# Mutating an antibody Fv against a DsrE family protein

The starting design is an antibody Fv whose heavy and light chains both rest against a bacterial DsrE family protein.

Target sequence: MNKLVILWTDRDKVSAENMIFMYGLNSKLKGWWDEVTLIIWGASTELTANDETIQKSVKKMIDNGVHIKACKACAENLNAVEKLESIGVEVFYIGQTLTEYLKDKDVTVLTF

Starting design: VH: DVQLQESGPSLVKPSQTLSLTCSVTGDTSTSVYWSWIRKFPGNRLEYMGYVFITGNTYYNPSLKSRISITRDTSKNQYYLDLNSVTTEDTATYYCANNHLKYWGQGTLVTVSA VL: DIVLTQSPATLSVTPGNSVSLSCRASQSVRNALHWYQQKSHESPRLLIKAANQLLSGIPSRFSGSGSGTDFTLSINSVETEDFGMYFCQQDWDLPPTFGGGTKLEIK

Predicted starting complex, target first:
């Protein structure tokens, strides 16, 4: 089972929309990966919480089967837990989960 | 303002599958995942797992080969299946919304021959 | 799994007096420690999230403190409605885990 995890930390909206979201969504839709997960951690948390265009793109990815998760510690610091959950993002303390992905030979992790 | 109610059989025989339903009513606009927790005799609580509204799941490793949590979002119902039960699975079973903020009343399930 | 140890197991108090309940984690959970109250035949009720954040609708006589491994739930001037079981819970590591509980009972 081939799984892609995209660790998205940067706040650059152009890179998010034109690479991260584009590849994440299309690679899932084309069946290139069995699972695609996007992890929102760091500055990307603030971008997602505050930008409606990004929120619409994230929701579109969720609606098309991309799993989207966010670091709860970051979201708490920004008072954004409820906002992220309202668009369908799974929010929890994700360090253990990321570590498991990084050690799993069936998971490919890309970092932005 | 979210209400949760567990339902299902109160008695299950060993080796069978325990199947429970969590029915959710009220304002669910901020609820995005649903957890199952059980309380054993003697007040020990164990987190069993969750299902996210998109279908993604987490299962406690102690249960991962026996547990399945699913959902029907059109009915606001969330389901627990626990396979191959033994008397050690006798407990009160609860469902809860995200971050375990609101809990159901719980349903006692007894596993005995 | 992170083990949460609650003490004392039972705490007897006369209404009007103040009490403190302890929760100790086997390793750091930072501030991801939450407190619940459960009365007989009722569902658990979340009182405090993230160590010290009192939930809306919970009386101000409840407070929480601590970080890392040592946490305290305090009840100033206990009222008769406060008697019951109290659990701590962590969600820093998966699986989330619960303490064994402290029973608060009338002296």

Numbering is sequential along each chain, and binder residues are marked heavy or light. Every structure here, like every gain, loss or tie, is computed rather than measured.

In CDR-H2, heavy Phe52 lies across target Gly88, Val89 and Glu90, while heavy Tyr50 and Asn56 hydrogen-bond to that glutamate. Heavy Val32, Asn98 and His99 gather around target Glu85. Light Ala32, Asp91 and Trp92 surround target Tyr93, and light Asp91 also forms a salt bridge with target Lys72. This design is the first reference, the best so far against which a step is judged.

## Step 1: light L94A

Would the binder bind better or worse after light L94A?

Prediction: Neither, it should be similar. Light Leu94, in CDR-L3, makes a backbone hydrogen bond to target Gln96, whereas alanine rests against target Tyr93. Heavy Tyr50 and Tyr58 pick up target Phe92, but CDR-H3 loses some contacts with target Lys72 and Glu85. These shifts may cancel, and leucine stays.

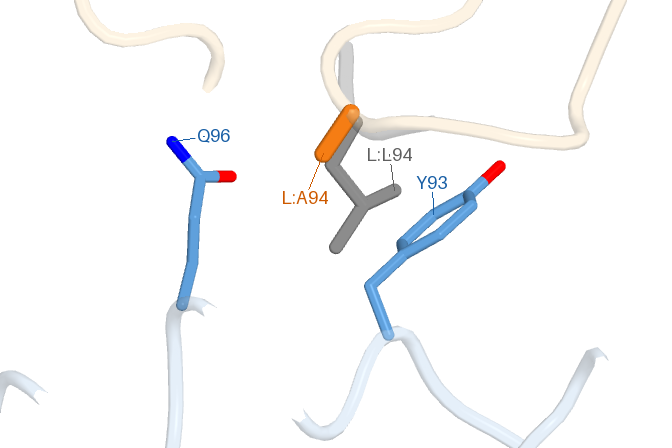
Light L94A near target Tyr93 and Gln96, the old binder overlaid on the new pose, with the old side chain gray, the new orange and target residues blue. Only one of the repeated predictions is pictured each time, with dashes for its possible hydrogen bonds; only those that persist from model to model count as bonds in the text.

## Step 2: heavy F52K and light D91A

Would this double variant bind more weakly than the reference, or more strongly?

Prediction: Far more weakly, most likely. The mutations remove the ring covering target Gly88 to Glu90 and the acid paired with target Lys72. The variant cannot be placed reliably on the target, and either loss could be responsible. Neither mutation is kept.

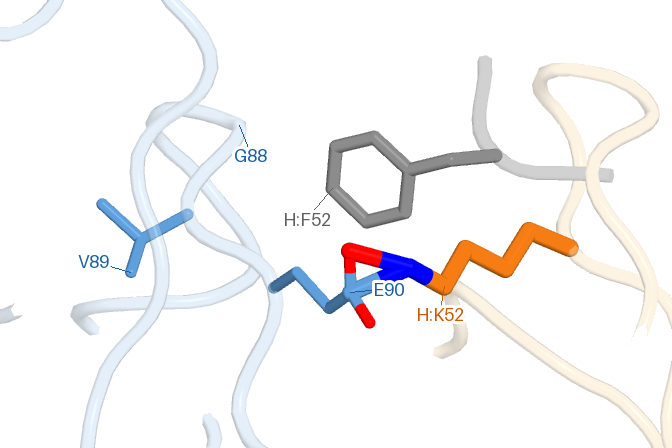
Heavy F52K with target Gly88, Val89 and Glu90.

## Step 3: heavy T30K and H99Y

Is binding diminished with heavy T30K and H99Y?

Prediction: No; it is enhanced. In CDR-H3, heavy Tyr99 gives up histidine's hydrogen bond to target Lys72 but keeps the one to target Glu85 and still lies against both. Heavy Lys30 grazes target Glu82, where threonine grazed Glu85. Heavy Tyr33 gains a hydrogen bond to the backbone of target Val91, while heavy Asn98 loses its bond to Glu85. The loops may sit better, though neither mutation can be credited alone. Both enter the reference.

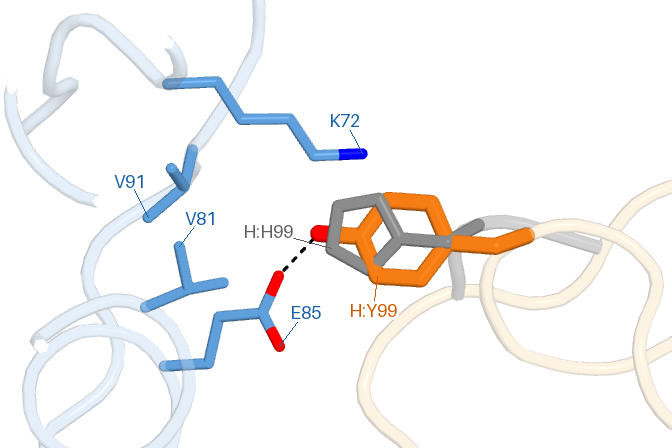
Heavy H99Y among target Lys72, Val81, Glu85 and Val91.

## Step 4: heavy N98A and Y99Q

Would binding be better or worse after heavy N98A and Y99Q?

Prediction: Much worse, apparently. Heavy Asn98 only brushes target Glu85, while heavy Tyr99 bonds to it and leans on target Lys72. With both replaced, no dependable pose emerges, perhaps through loss of the ring or a change in loop shape. The reference stands.

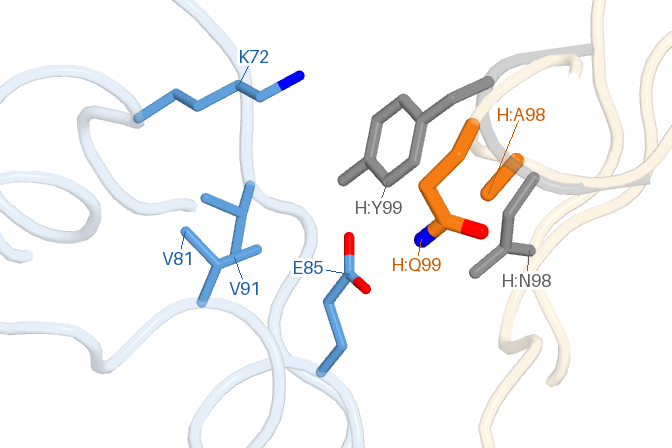
Heavy N98A and Y99Q with target Lys72, Val81, Glu85 and Val91.

## Step 5: heavy K30R

Would the heavy K30R variant bind more weakly or more strongly?

Prediction: Probably neither; roughly equal. Lysine's glancing contact with target Glu82 disappears, and arginine finds no lasting partner, though heavy Thr54 settles against target Ile62. This peripheral site seems to accept either base. Lysine stays.

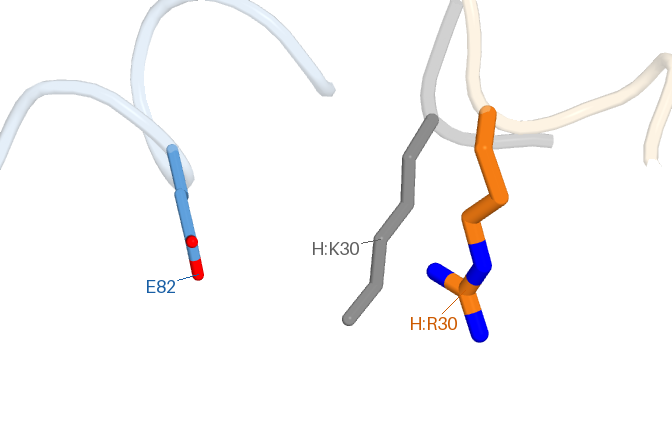
Heavy K30R near target Glu82.

## Step 6: heavy Y99K

Is binding diminished in the heavy Y99K variant?

Prediction: No, it is about the same. Lysine trades the ring's packing for a salt bridge with target Glu85, but also approaches the positive target Lys72. Attraction may offset repulsion and lost packing. Tyrosine stays.

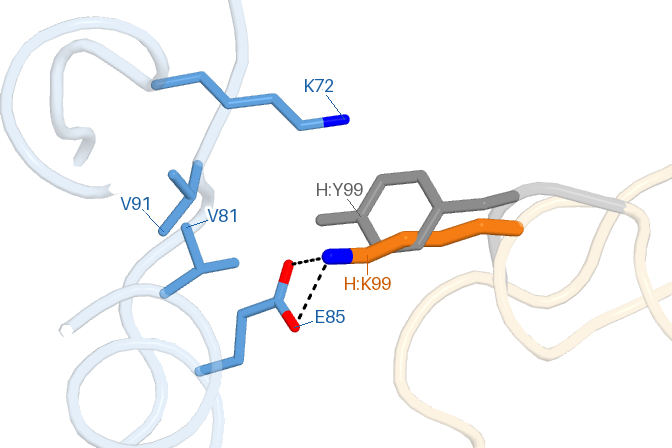
Heavy Y99K among target Lys72, Val81, Glu85 and Val91.

## Step 7: light D93N

Would the binder bind better or worse after light D93N?

Prediction: Better. Aspartate and asparagine both merely skim target Gln96, so the contacts do not explain the gain. Removing a negative charge may help near a target surface rich in glutamates. Light Asn93 joins the reference.

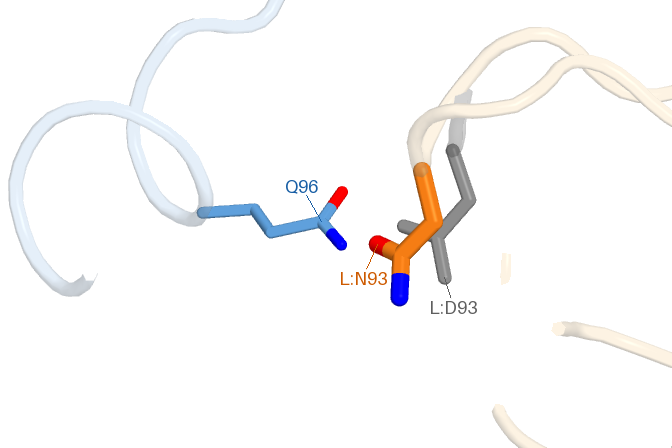
Light D93N beside target Gln96.

## Step 8: heavy S31T

Would heavy S31T weaken binding or strengthen it?

Prediction: Probably neither. Serine and threonine alike make no consistent target contact at this CDR-H1 position, so the added methyl group seems to matter little. Serine stays.

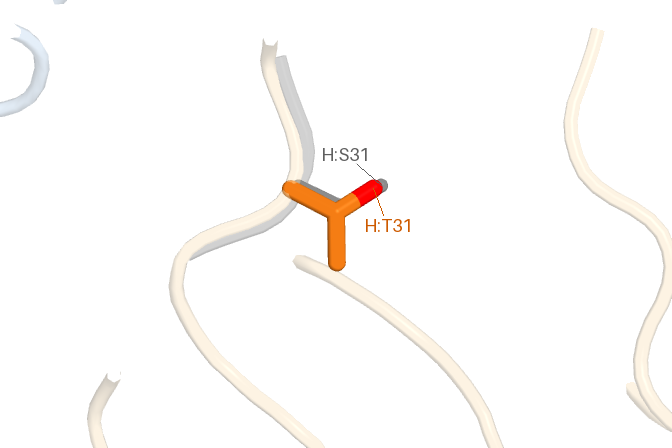
Heavy S31T, with no target residue close enough to draw.

## Step 9: heavy T54I

Is binding diminished in the heavy T54I variant?

Prediction: Yes, diminished. Both residues sit at the fringe of target Ile62 and Gly88, leaving no clear explanation in the contacts. This edge of CDR-H2 may prefer a small polar side chain, and threonine is retained.

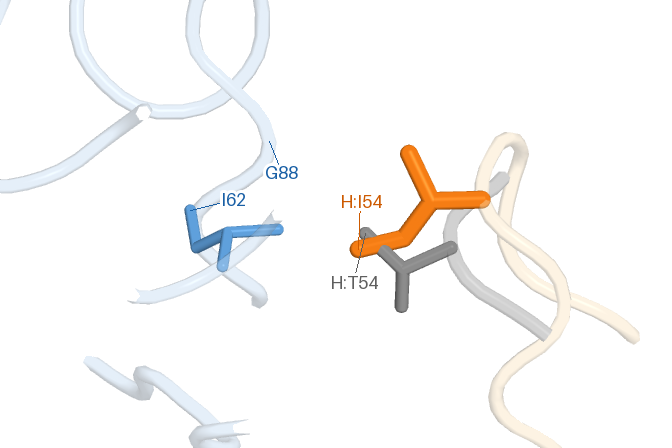
Heavy T54I near target Ile62 and Gly88.

## Step 10: heavy Y99N and light L94Y

Would binding be better or worse after heavy Y99N and light L94Y?

Prediction: Worse, apparently. Heavy Asn99 hydrogen-bonds to target Lys72 but loses tyrosine's packing and its bond to target Glu85. Light Tyr94 keeps the backbone bond to target Gln96 but loses leucine's contact with target Phe92. Either loss could matter, and both mutations are dropped.

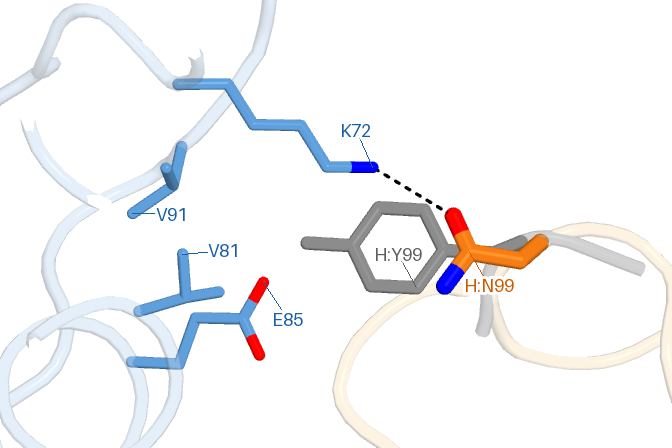
Heavy Y99N among target Lys72, Val81, Glu85 and Val91.

## Step 11: heavy V32A and Y33L

Would this CDR-H1 double variant bind more weakly or more strongly?

Prediction: More weakly, most likely. Heavy Ala32 still meets target Glu85, but heavy Leu33 loses tyrosine's packing on target Glu90 and its bond to the Val91 backbone. Leucine's lack of a ring and hydroxyl is a plausible cause, though not isolated. New CDR-H3 contacts with target Val81 and Glu85 apparently cannot compensate. The reference stands.

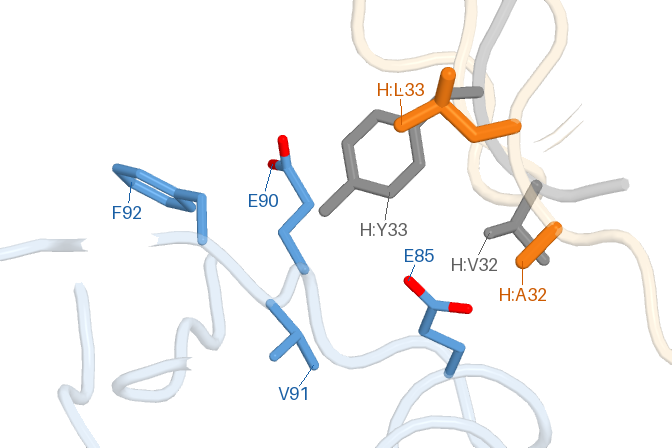
Heavy V32A and Y33L with target Glu85, Glu90, Val91 and Phe92.

## Step 12: heavy F52W

Is binding diminished in the heavy F52W variant?

Prediction: Yes, diminished. Tryptophan keeps target Glu90 and reaches Glu85 but leaves Gly88 and Val89. Heavy Tyr33 also loses its hold on target Glu90 and Val91, suggesting that the larger ring disturbs its neighbor. Phenylalanine stays.

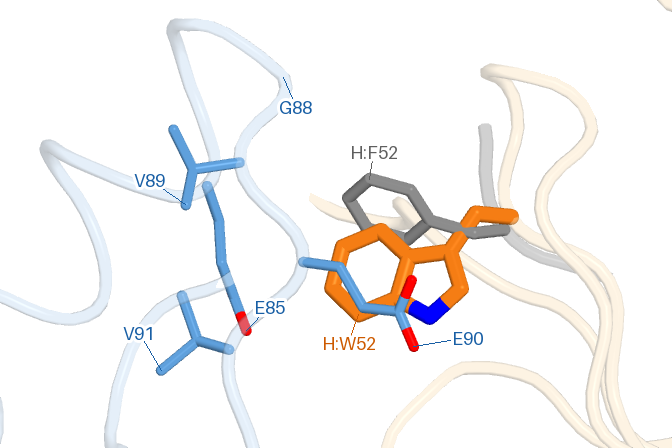
Heavy F52W with target Glu85 and Gly88 through Val91.

## Step 13: light D91A and N93E

Would the binder bind better or worse after light D91A and N93E?

Prediction: Far worse. In the reference, light Asp91 only grazes target Lys72 and Tyr93, as light Asn93 does target Gln96. The variant has no trustworthy pose, which such slight contacts hardly explain. Losing an acid near target Lys72 or restoring one at light 93 could contribute. Neither mutation is kept.

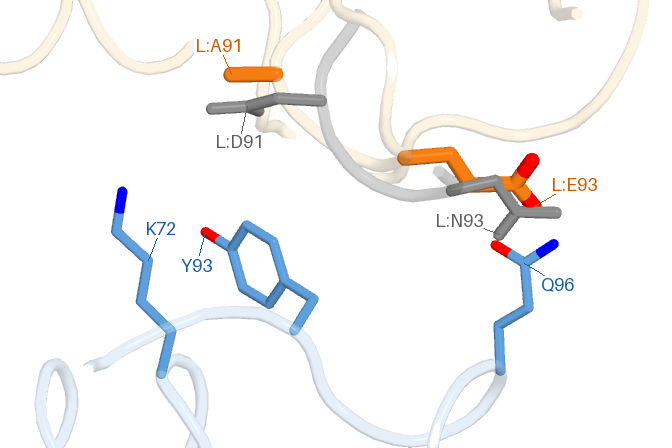
Light D91A and N93E with target Lys72, Tyr93 and Gln96.

## Step 14: heavy F52K

Would heavy F52K alone make binding weaker or stronger?

Prediction: Much weaker, most likely. No convincing pose remains, despite the opposite charge of nearby target Glu90. A flexible, charged chain probably cannot replace a flat ring over target Gly88 and Val89. This mutation could suffice to explain step 2, although that does not clear light D91A. Phenylalanine stays.

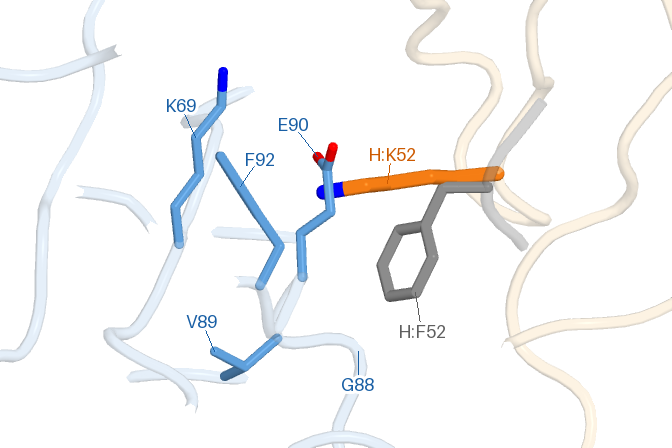
Heavy F52K overlaid on the earlier design's pose, with target Lys69, Gly88, Val89, Glu90 and Phe92.

## Step 15: light L94R

Is binding diminished in the light L94R variant?

Prediction: No; it is enhanced. Arginine preserves leucine's packing against target Phe92 and the backbone bond to target Gln96, while adding a salt bridge to target Glu90. Heavy Tyr33 also gains packing and a hydrogen bond with target Glu85. Arginine's long stem seems to stand in for leucine while its charged tip reaches the acid. It joins the reference.

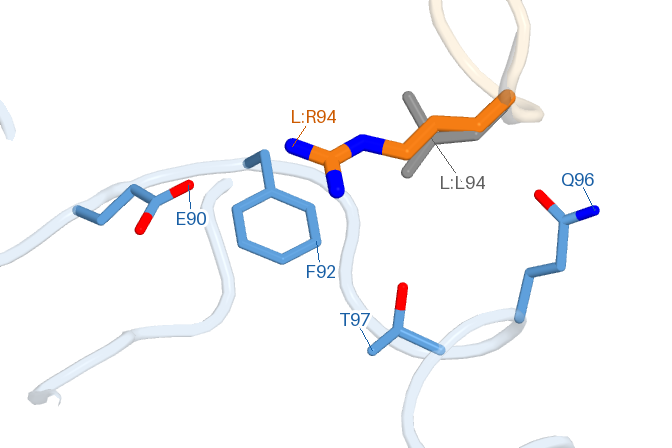
Light L94R with target Glu90, Phe92, Gln96 and Thr97.

## Step 16: light N93F

Would binding be better or worse after light N93F?

Prediction: Neither, it should be similar. Light Asn93 now rests against target Gln96, which phenylalanine only brushes. A tie between such different neutral residues supports the idea that charge removal matters in step 7. Asparagine stays.

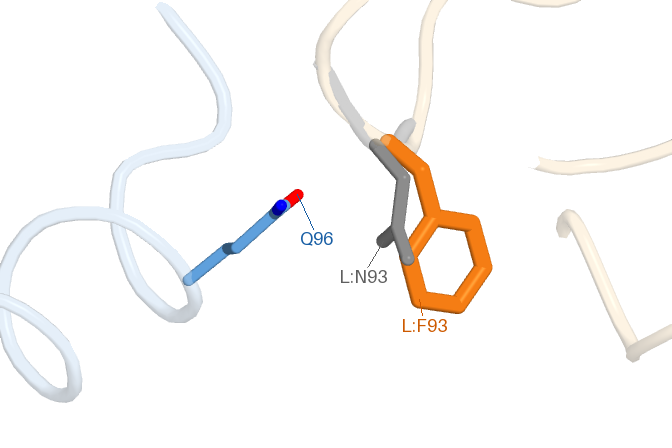
Light N93F beside target Gln96.

## Step 17: heavy Y99E

Would the heavy Y99E variant bind more weakly or more strongly?

Prediction: Probably neither; roughly equal. Glutamate exchanges tyrosine's packing and hydrogen bond for a salt bridge with target Lys72. Heavy Lys30 loses the salt bridge it now makes with target Glu82, and heavy Tyr33 its bond to target Glu85. With target Lys72 and Glu85 both nearby, either charge at heavy 99 apparently finds a partner. Tyrosine stays.

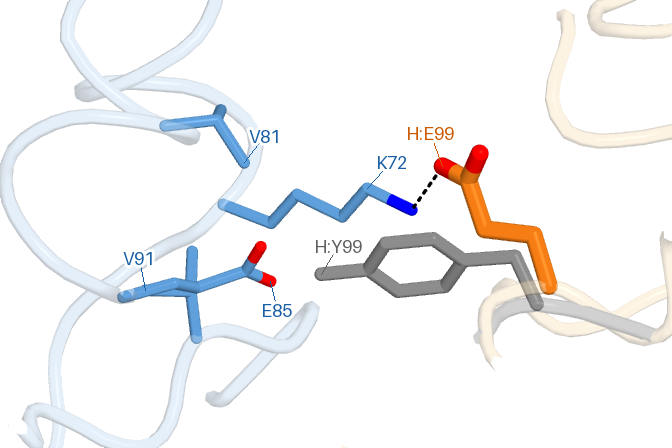
Heavy Y99E among target Lys72, Val81, Glu85 and Val91.

## What does this target want from a binder?

The best design, from step 15, carries heavy T30K and H99Y with light D93N and L94R. It is predicted to bind far better than the start, with moderate confidence in the modelled interface.

Final design: VH: DVQLQESGPSLVKPSQTLSLTCSVTGDTSKSVYWSWIRKFPGNRLEYMGYVFITGNTYYNPSLKSRISITRDTSKNQYYLDLNSVTTEDTATYYCANNYLKYWGQGTLVTVSA VL: DIVLTQSPATLSVTPGNSVSLSCRASQSVRNALHWYQQKSHESPRLLIKAANQLLSGIPSRFSGSGSGTDFTLSINSVETEDFGMYFCQQDWNRPPTFGGGTKLEIK

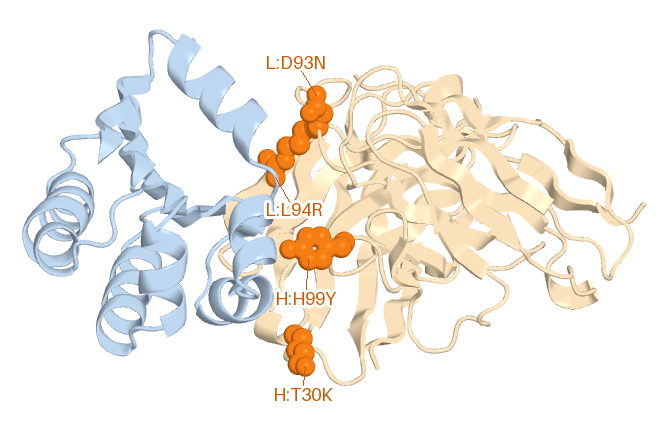
The final complex, target pale blue and binder pale orange, with side chains that differ from the start as orange spheres.

The predictions favor aromatic cover of target Gly88 to Val91: phenylalanine at heavy 52 and, less certainly, tyrosine at heavy 33. They favor hydrogen-bond donors around target Glu90, from heavy Tyr50 and Asn56, joined by a positive arginine at light 94. Light Ala32 and Trp92 cover target Tyr93, though neither is varied.

Light 93 appears to prefer a neutral residue. Heavy 30 accepts lysine or arginine, and heavy 99 accepts tyrosine, lysine or glutamate between target Lys72 and Glu85.

The predictions disfavor lysine or tryptophan at heavy 52 and isoleucine at heavy 54. They also suggest caution with alanine at light 91 or heavy 98, although those large losses appear only in paired mutations.